# Side-chain substitutions in a minibinder against a Drulisvirus IrrE N-terminal-like domain

The surface covered by the binder was a largely helical face of the target, an IrrE N-terminal-like domain-containing protein from Drulisvirus. Nonpolar side chains lay among polar and charged ones, with a loop along one side. The binder, 67 residues long, met this face through its first and third helices and its C-terminal loop.

Target sequence: MKAKHIKVTVPIYGTEMFITSEEEECTRLAKKHCGVRVGHEDYCANGMVVYANDTQIIWLPARASLRTIAHECTHIAMNMCHYKGMLIDTNNQEPFTYLMGYLVYEVERAHKRLNNDN

Starting binder sequence: MKKLSKKEAKELVEEFLELVGAKDYTEETVDKIADEVMELSGKVSFADLVTAILRLMVKNGIKLEPQ

Computed backbone of the complex, before any changes:
């Protein structure tokens, strides 16, 4: 059975991240976990992040580029830092850079699995 | 990952600068970071390249501040 999304719990932070390439699944997850309505018009974008509290939903169509993945992961990382009260400044920027590396790795891997029958 | 052209590397650096709301940087700094990113591309994974870009931005005095 082909999975419609992949769920990743971000280590240490505990943030739940849902990764999907399907519009209907993103709409379902956004309503269920975030209480957010996503309309058909929102899917004209190259990718999208919907979030509430400590839950992040990322929609990346099969055509999504690596740039799009990095773009959306930056939103996730910033949302997480904001929600957790983590400071990003010149004296403590290393946690953000490592978080970004982790997110891009996991999201790219998940996107390939969702869209790769090879 | 495949090695990036200078143009592609510069575009990626500029995207991160915009996303983090960076200010008070010069085109010279962007160009320098892009050169290093281009050299690293093709040698590391994309995730590692992203980490490297952000560390290079910090090394060059760019603040990664949430807005």
């Amino acid at each position: 059975m082909k999975a419609k999304h992949i769920k990743v719990t971000v280590p240490i932070y505990g943030t739940e991240m849902f990764i999907t390439s399907e519009e209907e699944e993103c709409t379902r997850l956004a309503k269920k976990h975030c209480g957010v309505r996503v309309g058909h018009e929102d899917y004209c974008a190259n990718g999208m992040v919907v979030y509430a509290n400590d839950t992040q939903i990322i929609w990346l169509p099969a055509r999504a580029s690596l740039r799009t993945i990095a773009h959306e992961c930056t939103h996730i990382a910033m949302n997480m830092c904001h929600y957790k009260g983590m400071l990003i400044d010149t004296n403590n920027q290393e946690p953000f850079t490592y978080l970004m590396g982790y997110l891009v790795y996991e999201v790219e891997r998940a996107h390939k699995r969702l869209n790769n029958d090879n | 990952m495949k090695k990036l052209s200078k143009k592609e590397a510069k575009e990626l650096v500029e995207e991160f600068l915009e996303l983090v709301g960076a200010k008070d940087y010069t085109e010279e700094t962007v160009d320098k970071i892009a050169d290093e990113v281009m050299e690293l591309s093709g040698k590391v994974s994309f995730a590692d390249l992203v980490t490297a870009i952000l560390r290079l931005m910090v090394k060059n005095g760019i603040k990664l501040e949430p807005q």

Every structure, gain, loss and neutral effect reported here was computed rather than measured. All substitutions were made in the binder, each variant being built from and compared with the current lead, initially the starting design.

## Glutamate 11 to leucine, leucine 12 to isoleucine

These first-helix substitutions appeared to impair predicted binding, and neither was retained. Glu11 had formed a salt bridge with target Arg67, which the uncharged leucine only grazed. Ile12 moved closer to that arginine, but apparently did not compensate.

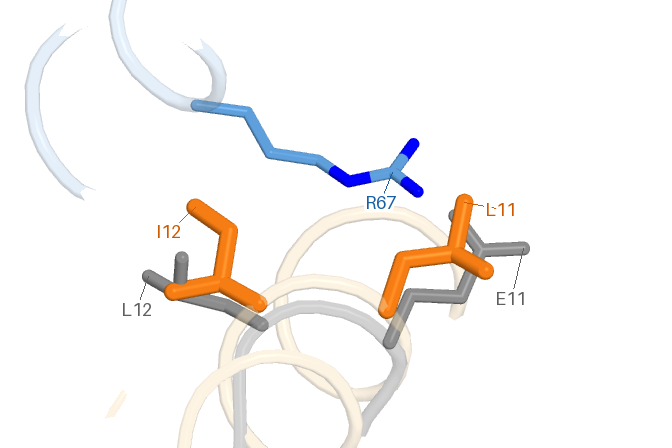
Glutamate 11 to leucine and leucine 12 to isoleucine beside target Arg67, with old side chains gray, new ones orange and target residues blue. Here and below, any dashes link polar atoms that lie close in one sampled model; the text follows the consensus of the predictions, so the two can differ.

## Leucine 64 to valine

Versus the current lead, this loop variant was predicted to bind better, and it became the new lead. Leu64 had touched target Gln93 and Phe96, with a backbone hydrogen bond to Gln93. Valine lay against Ile88 and Gln93 without that bond, and binder Arg55 lost its hydrogen bond to target Tyr98. The contacts did not readily explain the gain.

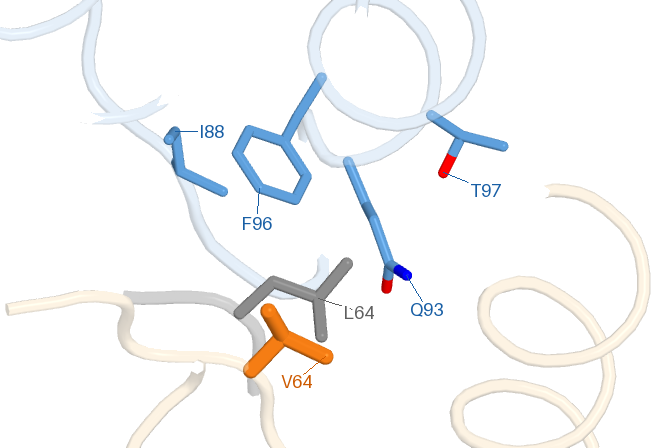
Leucine 64 to valine, with target Ile88, Gln93, Phe96 and Thr97.

## Glutamate 11 to isoleucine, glutamate 15 to tryptophan, phenylalanine 46 to methionine

With these substitutions, the modelled interaction was severely undermined, and the lead stood. Both glutamates had paired with target Arg67, while Phe46, in the third helix, had covered target Leu66, Ala70 and Val104. The variant could not be placed reliably, so the costs of losing the charges and the ring could not be separated.

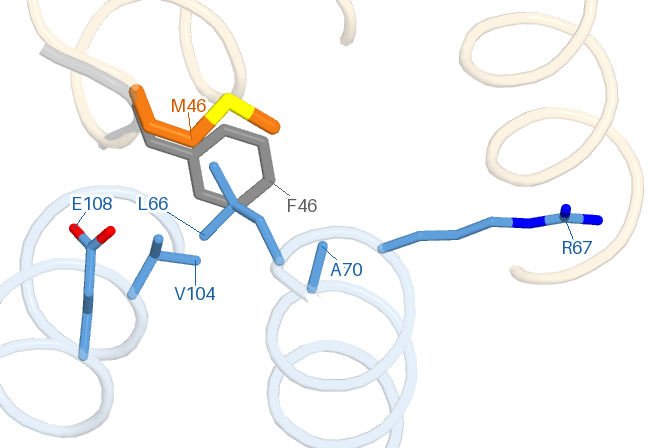
Phenylalanine 46 to methionine, with target Leu66, Arg67, Ala70, Val104 and Glu108.

## Leucine 54 to glutamine, valine 64 to proline

This pair appeared to impair predicted binding greatly and was discarded. Leu54, in the third helix, had rested against target Phe96, Thr97 and Met100, a mostly nonpolar patch probably ill-suited to an amide. Proline may also have constrained the loop, although no dependable complex emerged to test either explanation.

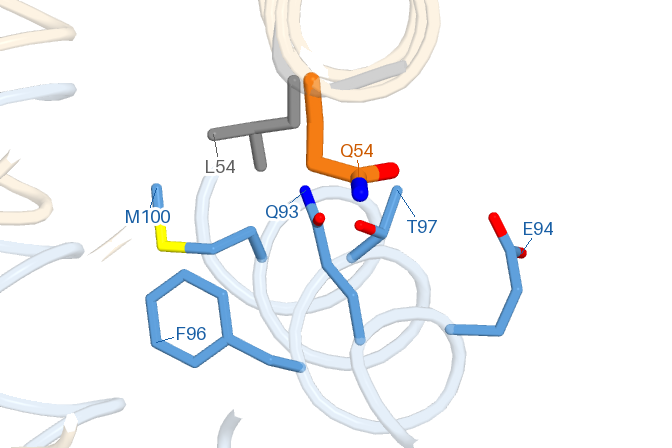
Leucine 54 to glutamine, laid onto the earlier design's pose, with target Gln93, Glu94, Phe96, Thr97 and Met100.

## Leucine 19 to arginine

Versus the current lead, this first-helix variant was expected to bind far worse, and it was dropped. Leu19 had fitted against target His71 and Thr74. Arginine kept Thr74 and hydrogen-bonded to His75 but left His71, while binder Glu15 lost its packing against target Arg67. A long, charged chain seemingly could not replace leucine's compact nonpolar fit.

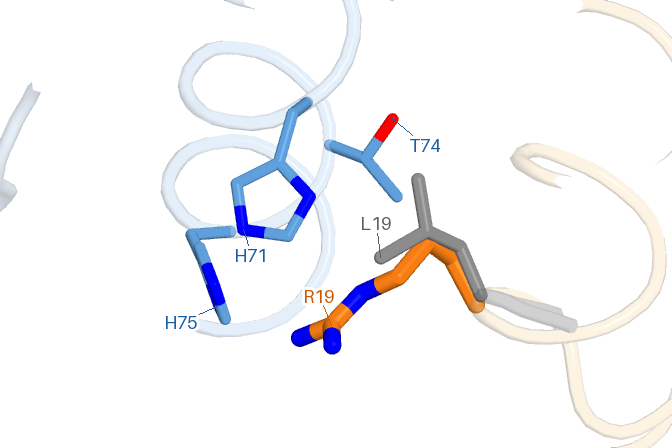
Leucine 19 to arginine, with target His71, Thr74 and His75.

## Glutamate 15 to tyrosine, leucine 54 to threonine, valine 64 to threonine

These changes sharply undermined the predicted interaction and were not kept. Tyrosine removed the carboxylate that had engaged target Arg67 and His71, while the threonines put hydroxyl groups where nonpolar side chains had met the target. Any of these may have contributed, as the binding mode was left uncertain.

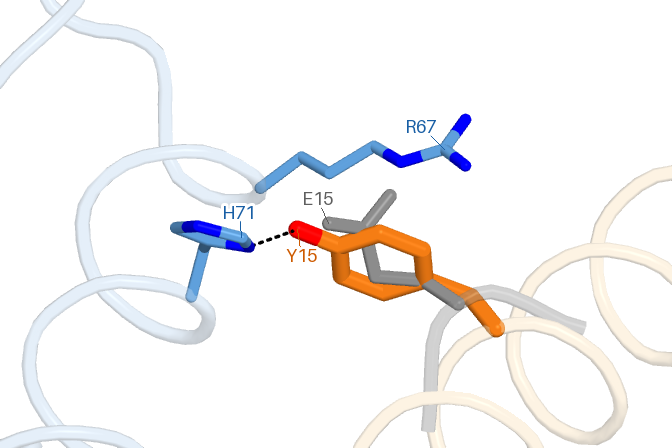
Glutamate 15 to tyrosine, with target Arg67 and His71.

## Threonine 51 to methionine, proline 66 to isoleucine

Together these appeared to improve predicted binding, and both were carried forward. In the third helix, Thr51 had touched only target Thr97, whereas the longer methionine also reached Tyr98 and Gly101. In the loop, Ile66 kept proline's contact with target Ile88 and exchanged Met78 for Phe96. Either could have improved nonpolar coverage.

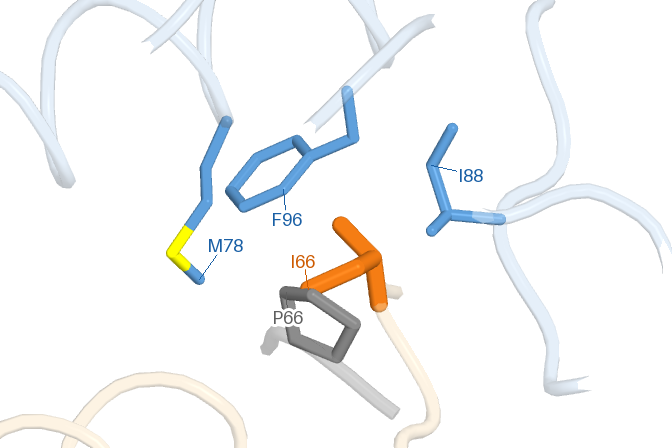
Proline 66 to isoleucine, with target Met78, Ile88 and Phe96.

## Glutamate 11 to glutamine, leucine 19 to arginine

Versus the current lead, this variant was computed to bind far worse and was set aside. It had no trustworthy placement on the target. Glutamine lacked the charge to pair with target Arg67, but Arg19 had already been damaging alone and might have sufficed to explain the loss.

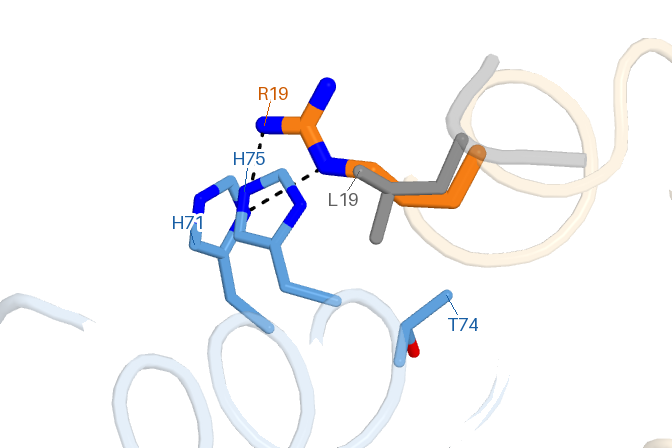
Leucine 19 to arginine, with target His71, Thr74 and His75.

## Glutamate 15 to arginine, leucine 19 to tryptophan

Under these substitutions, the modelled interaction was badly undermined, leaving the lead unchanged. Arg15 put a positive charge where an acid had paired with target Arg67, and tryptophan may have crowded target His71 and Thr74. Without a well-defined complex, both explanations remained conjectural.

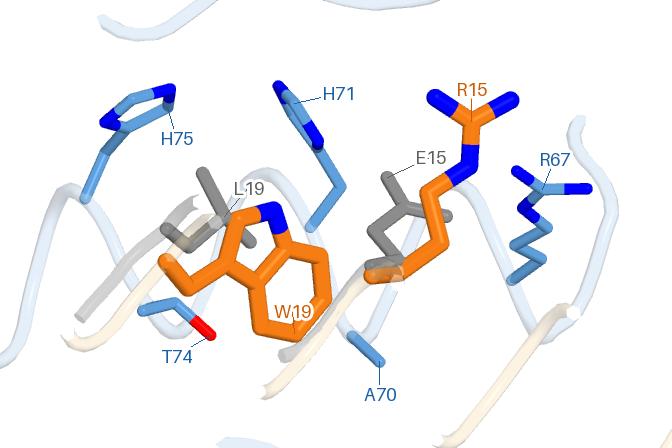
Leucine 19 to tryptophan and glutamate 15 to arginine, laid onto the earlier design's pose, with target Arg67, Ala70, His71, Thr74 and His75.

## Phenylalanine 16 to tyrosine, leucine 19 to isoleucine

This first-helix pair appeared to weaken predicted binding greatly and was not adopted. Phe16 had contacted target Ala70 and Met100, whereas tyrosine met Thr74 and hydrogen-bonded to the His71 backbone. Ile19 added target His75 to leucine's contacts. Elsewhere, binder Glu11 lost its salt bridge and the third helix changed partners, suggesting a less favorable seating.

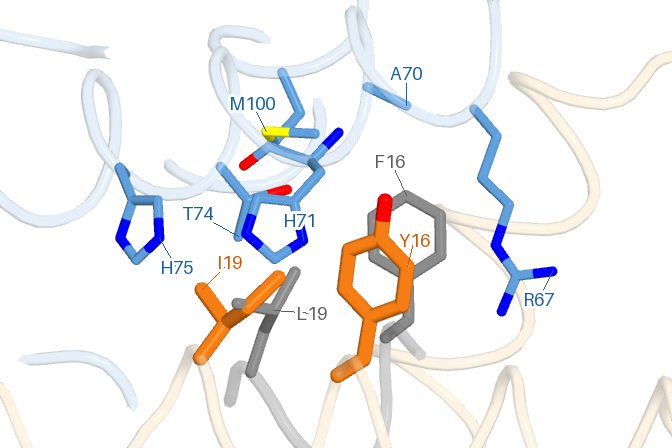
Leucine 19 to isoleucine and phenylalanine 16 to tyrosine, with target Arg67, Ala70, His71, Thr74, His75 and Met100.

## Glutamate 15 to tryptophan, alanine 47 to asparagine

Versus the current lead, this variant was predicted to bind much worse and was abandoned. No reliable arrangement was found. Tryptophan removed the acid facing target Arg67 and His71, while asparagine, in the third helix, was possibly too large and polar for alanine's place against target Val104 and Tyr105.

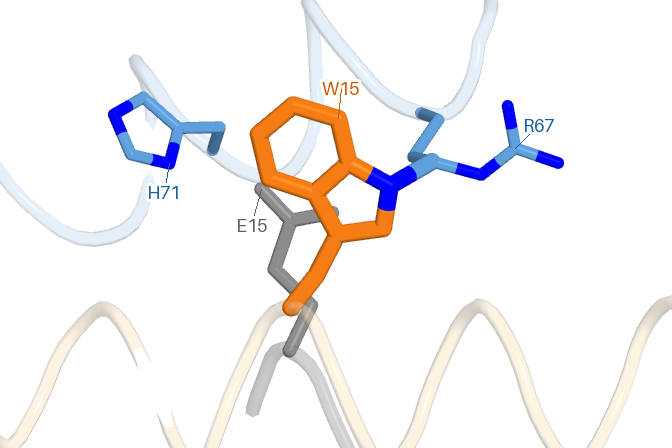
Glutamate 15 to tryptophan, with target Arg67 and His71.

## Glutamate 15 to aspartate, valine 20 to leucine

Through these first-helix substitutions, the predicted interaction was reinforced, giving a new lead. The shorter Asp15 kept the salt bridge to target Arg67 but relinquished His71. Leu20 extended valine's contact with target Phe96 to Met78, and binder Leu12 settled against target Arg67. Conserved charge and longer nonpolar reach plausibly worked together.

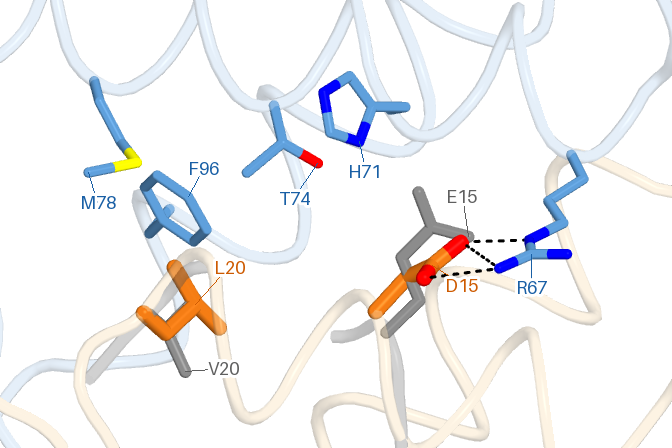
Glutamate 15 to aspartate and valine 20 to leucine, with target Arg67, His71, Thr74, Met78 and Phe96.

## Phenylalanine 16 to isoleucine, isoleucine 53 to leucine, valine 64 to phenylalanine

This combination appeared to improve predicted binding and became the lead. Ile16 gave up target Met100, merely brushing Ala70 and Thr74, and position 53, in the third helix, had no consistent target contact before or after. Val64 had by then only skimmed the target loop, whereas Phe64 lay against target Thr90 and Gln93 and formed a backbone-to-backbone hydrogen bond with Thr90.

Binder Asp15 gained a hydrogen bond to target His71, although Glu11 lost its salt bridge and Leu54 its backbone bond to target Gln93. Better loop anchoring was a plausible cause, but no substitution was tested alone.

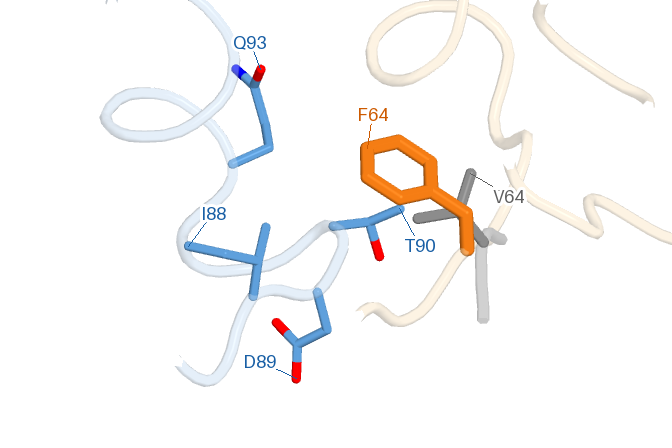
Valine 64 to phenylalanine, with target Ile88, Asp89, Thr90 and Gln93.

## Leucine 19 to alanine, phenylalanine 46 to leucine

Versus the current lead, this variant was expected to bind worse, and it was not kept. Ala19 retained target Thr74 but lost His71. Leu46 kept target Leu66 and Val104 while trading Ala70 for Ile69 and Glu108. The smaller side chains probably filled their sites less well, and a restored Glu11 salt bridge did not compensate.

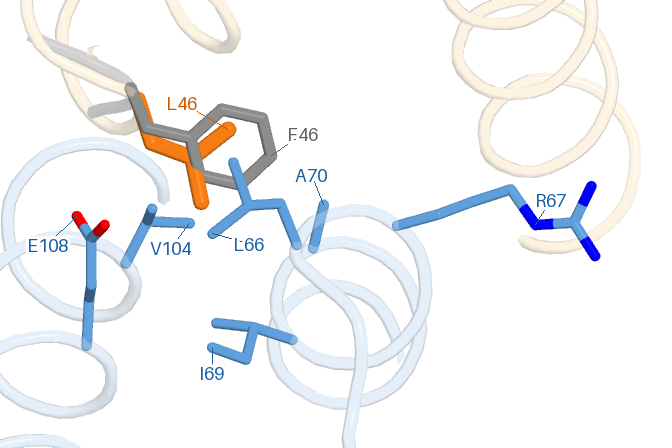
Phenylalanine 46 to leucine, with target Leu66, Arg67, Ile69, Ala70, Val104 and Glu108.

## Leucine 20 to phenylalanine, phenylalanine 64 to tyrosine

With these substitutions, the modelled interaction was essentially undisturbed, and the lead stood. Phe20 added target Thr74 to Met78 and Phe96. Tyr64 lay against target Asp89 and Thr90, losing Gln93 and the backbone bond. Either both changes were tolerated or their effects cancelled.

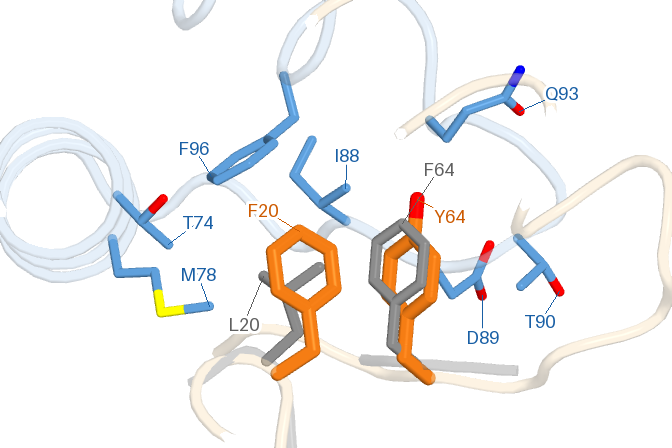
Phenylalanine 64 to tyrosine and leucine 20 to phenylalanine, with target Thr74, Met78, Ile88, Asp89, Thr90, Gln93 and Phe96.

## Glutamate 11 to aspartate, isoleucine 66 to phenylalanine

This pair appeared to have little effect on predicted binding and was not carried forward. Asp11 restored a salt bridge to target Arg67. Like Ile66 in the lead, Phe66 contacted target Met78, Cys81, Ile88 and Phe96 and shared a backbone hydrogen bond with Ile88, suggesting a pocket that accepted different nonpolar shapes.

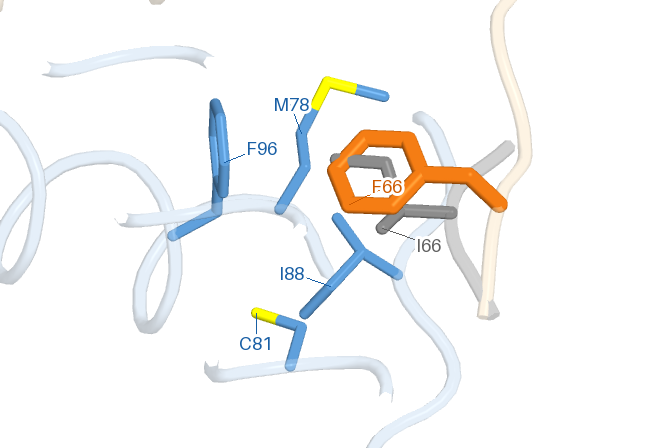
Isoleucine 66 to phenylalanine, with target Met78, Cys81, Ile88 and Phe96.

## Valine 50 to alanine, glutamate 65 to alanine

Versus the current lead, this variant was computed to bind about equally well and did not replace it. Shortening Val50, in the third helix, removed contact with target Met100 and most of that with Val104, and Ala65 scarcely reached the target's Asp89, which glutamate had touched. New contacts from binder Ile16, Phe46 and Arg55 may have offset these losses.

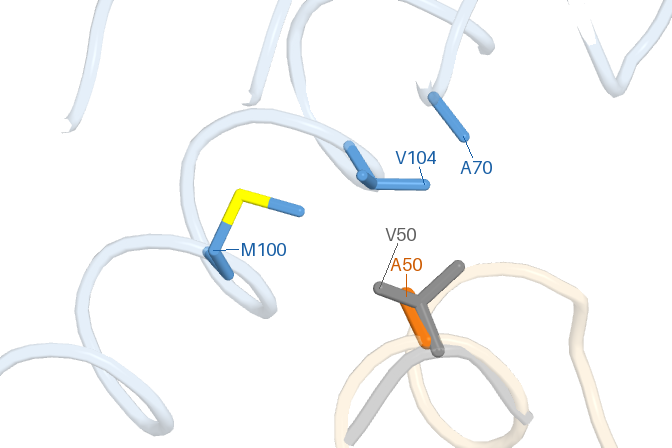
Valine 50 to alanine, with target Ala70, Met100 and Val104.

## Leucine 19 to phenylalanine, leucine 20 to alanine, glutamate 65 to arginine

These substitutions severely undermined the predicted interaction, and none was retained. Phe19 spread beyond target His71 and Thr74 to His75 and Met78, while Ala20 no longer reached Met78 or Phe96. Arg65 made only glancing contact with the target loop, and binder Ile66 also lost Met78. Extra bulk at position 19 apparently could not replace the neighboring packing.

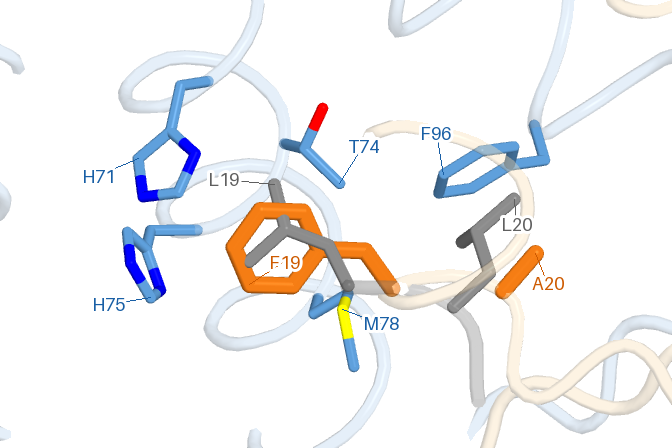
Leucine 19 to phenylalanine and leucine 20 to alanine, with target His71, Thr74, His75, Met78 and Phe96.

## Glutamate 11 to aspartate, isoleucine 66 to leucine

This pair appeared to leave predicted binding about the same, and the lead was kept. Binder Leu66 reproduced isoleucine's pocket contacts and backbone bond. Asp11 again formed a salt bridge with target Arg67 without evident benefit.

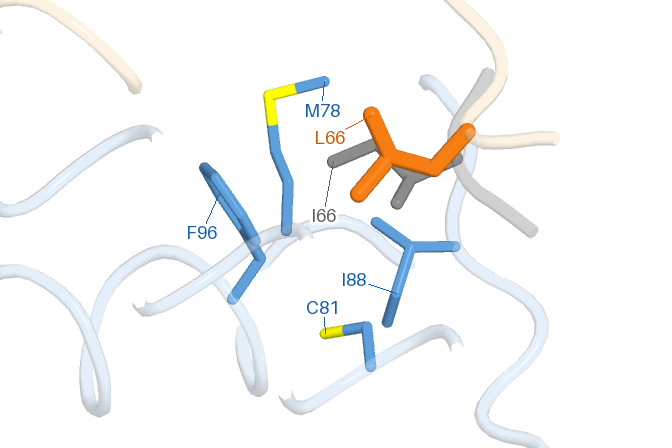
Isoleucine 66 to leucine, with target Met78, Cys81, Ile88 and Phe96.

## What the predictions favored at this surface

The best design carried Asp15, Ile16, Leu20, Met51, Leu53, Phe64 and Ile66. It was predicted to bind far better than the starting design, with a confidently modelled interface.

Final binder sequence: MKKLSKKEAKELVEDILELLGAKDYTEETVDKIADEVMELSGKVSFADLVMALLRLMVKNGIKFEIQ

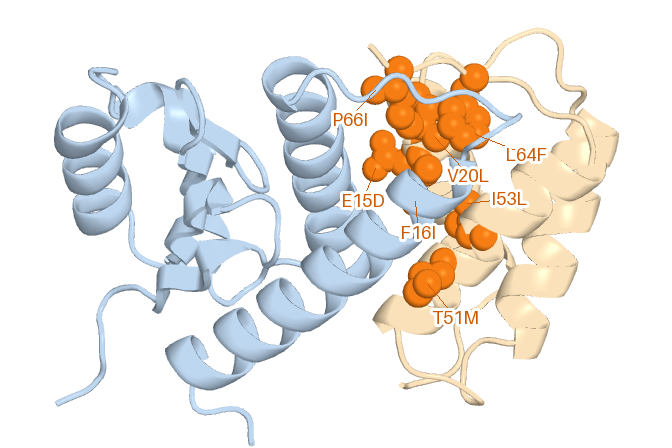
The final complex, with the target pale blue, the binder pale orange and side chains differing from the start as orange spheres.

In the binder's first helix, the predictions favored an acid at position 15 near target Arg67 and His71, leucine at 19 against His71 and Thr74, and a substantial nonpolar residue at 20 over Met78 and Phe96. Either acid served at 11, where a salt bridge was dispensable.

In the third helix, the favored design placed Phe46 and the small Ala47 around target Val104, Met51 over Thr97, Tyr98 and Gly101, and Leu54 against Phe96 and Met100, with Arg55 pairing with Glu94. In the binder's loop, the predictions favored an aromatic residue at 64 beside target Thr90, and isoleucine, leucine or phenylalanine at 66 in the pocket of Met78, Cys81, Ile88 and Phe96.

The clearest thing to avoid was arginine at binder position 19. The predictions also disfavored other replacements of Leu19, aromatic or basic residues at 15, alanine at 20, loss of the ring at 46, and polar residues at 47 or 54, although these were tested only alongside other substitutions.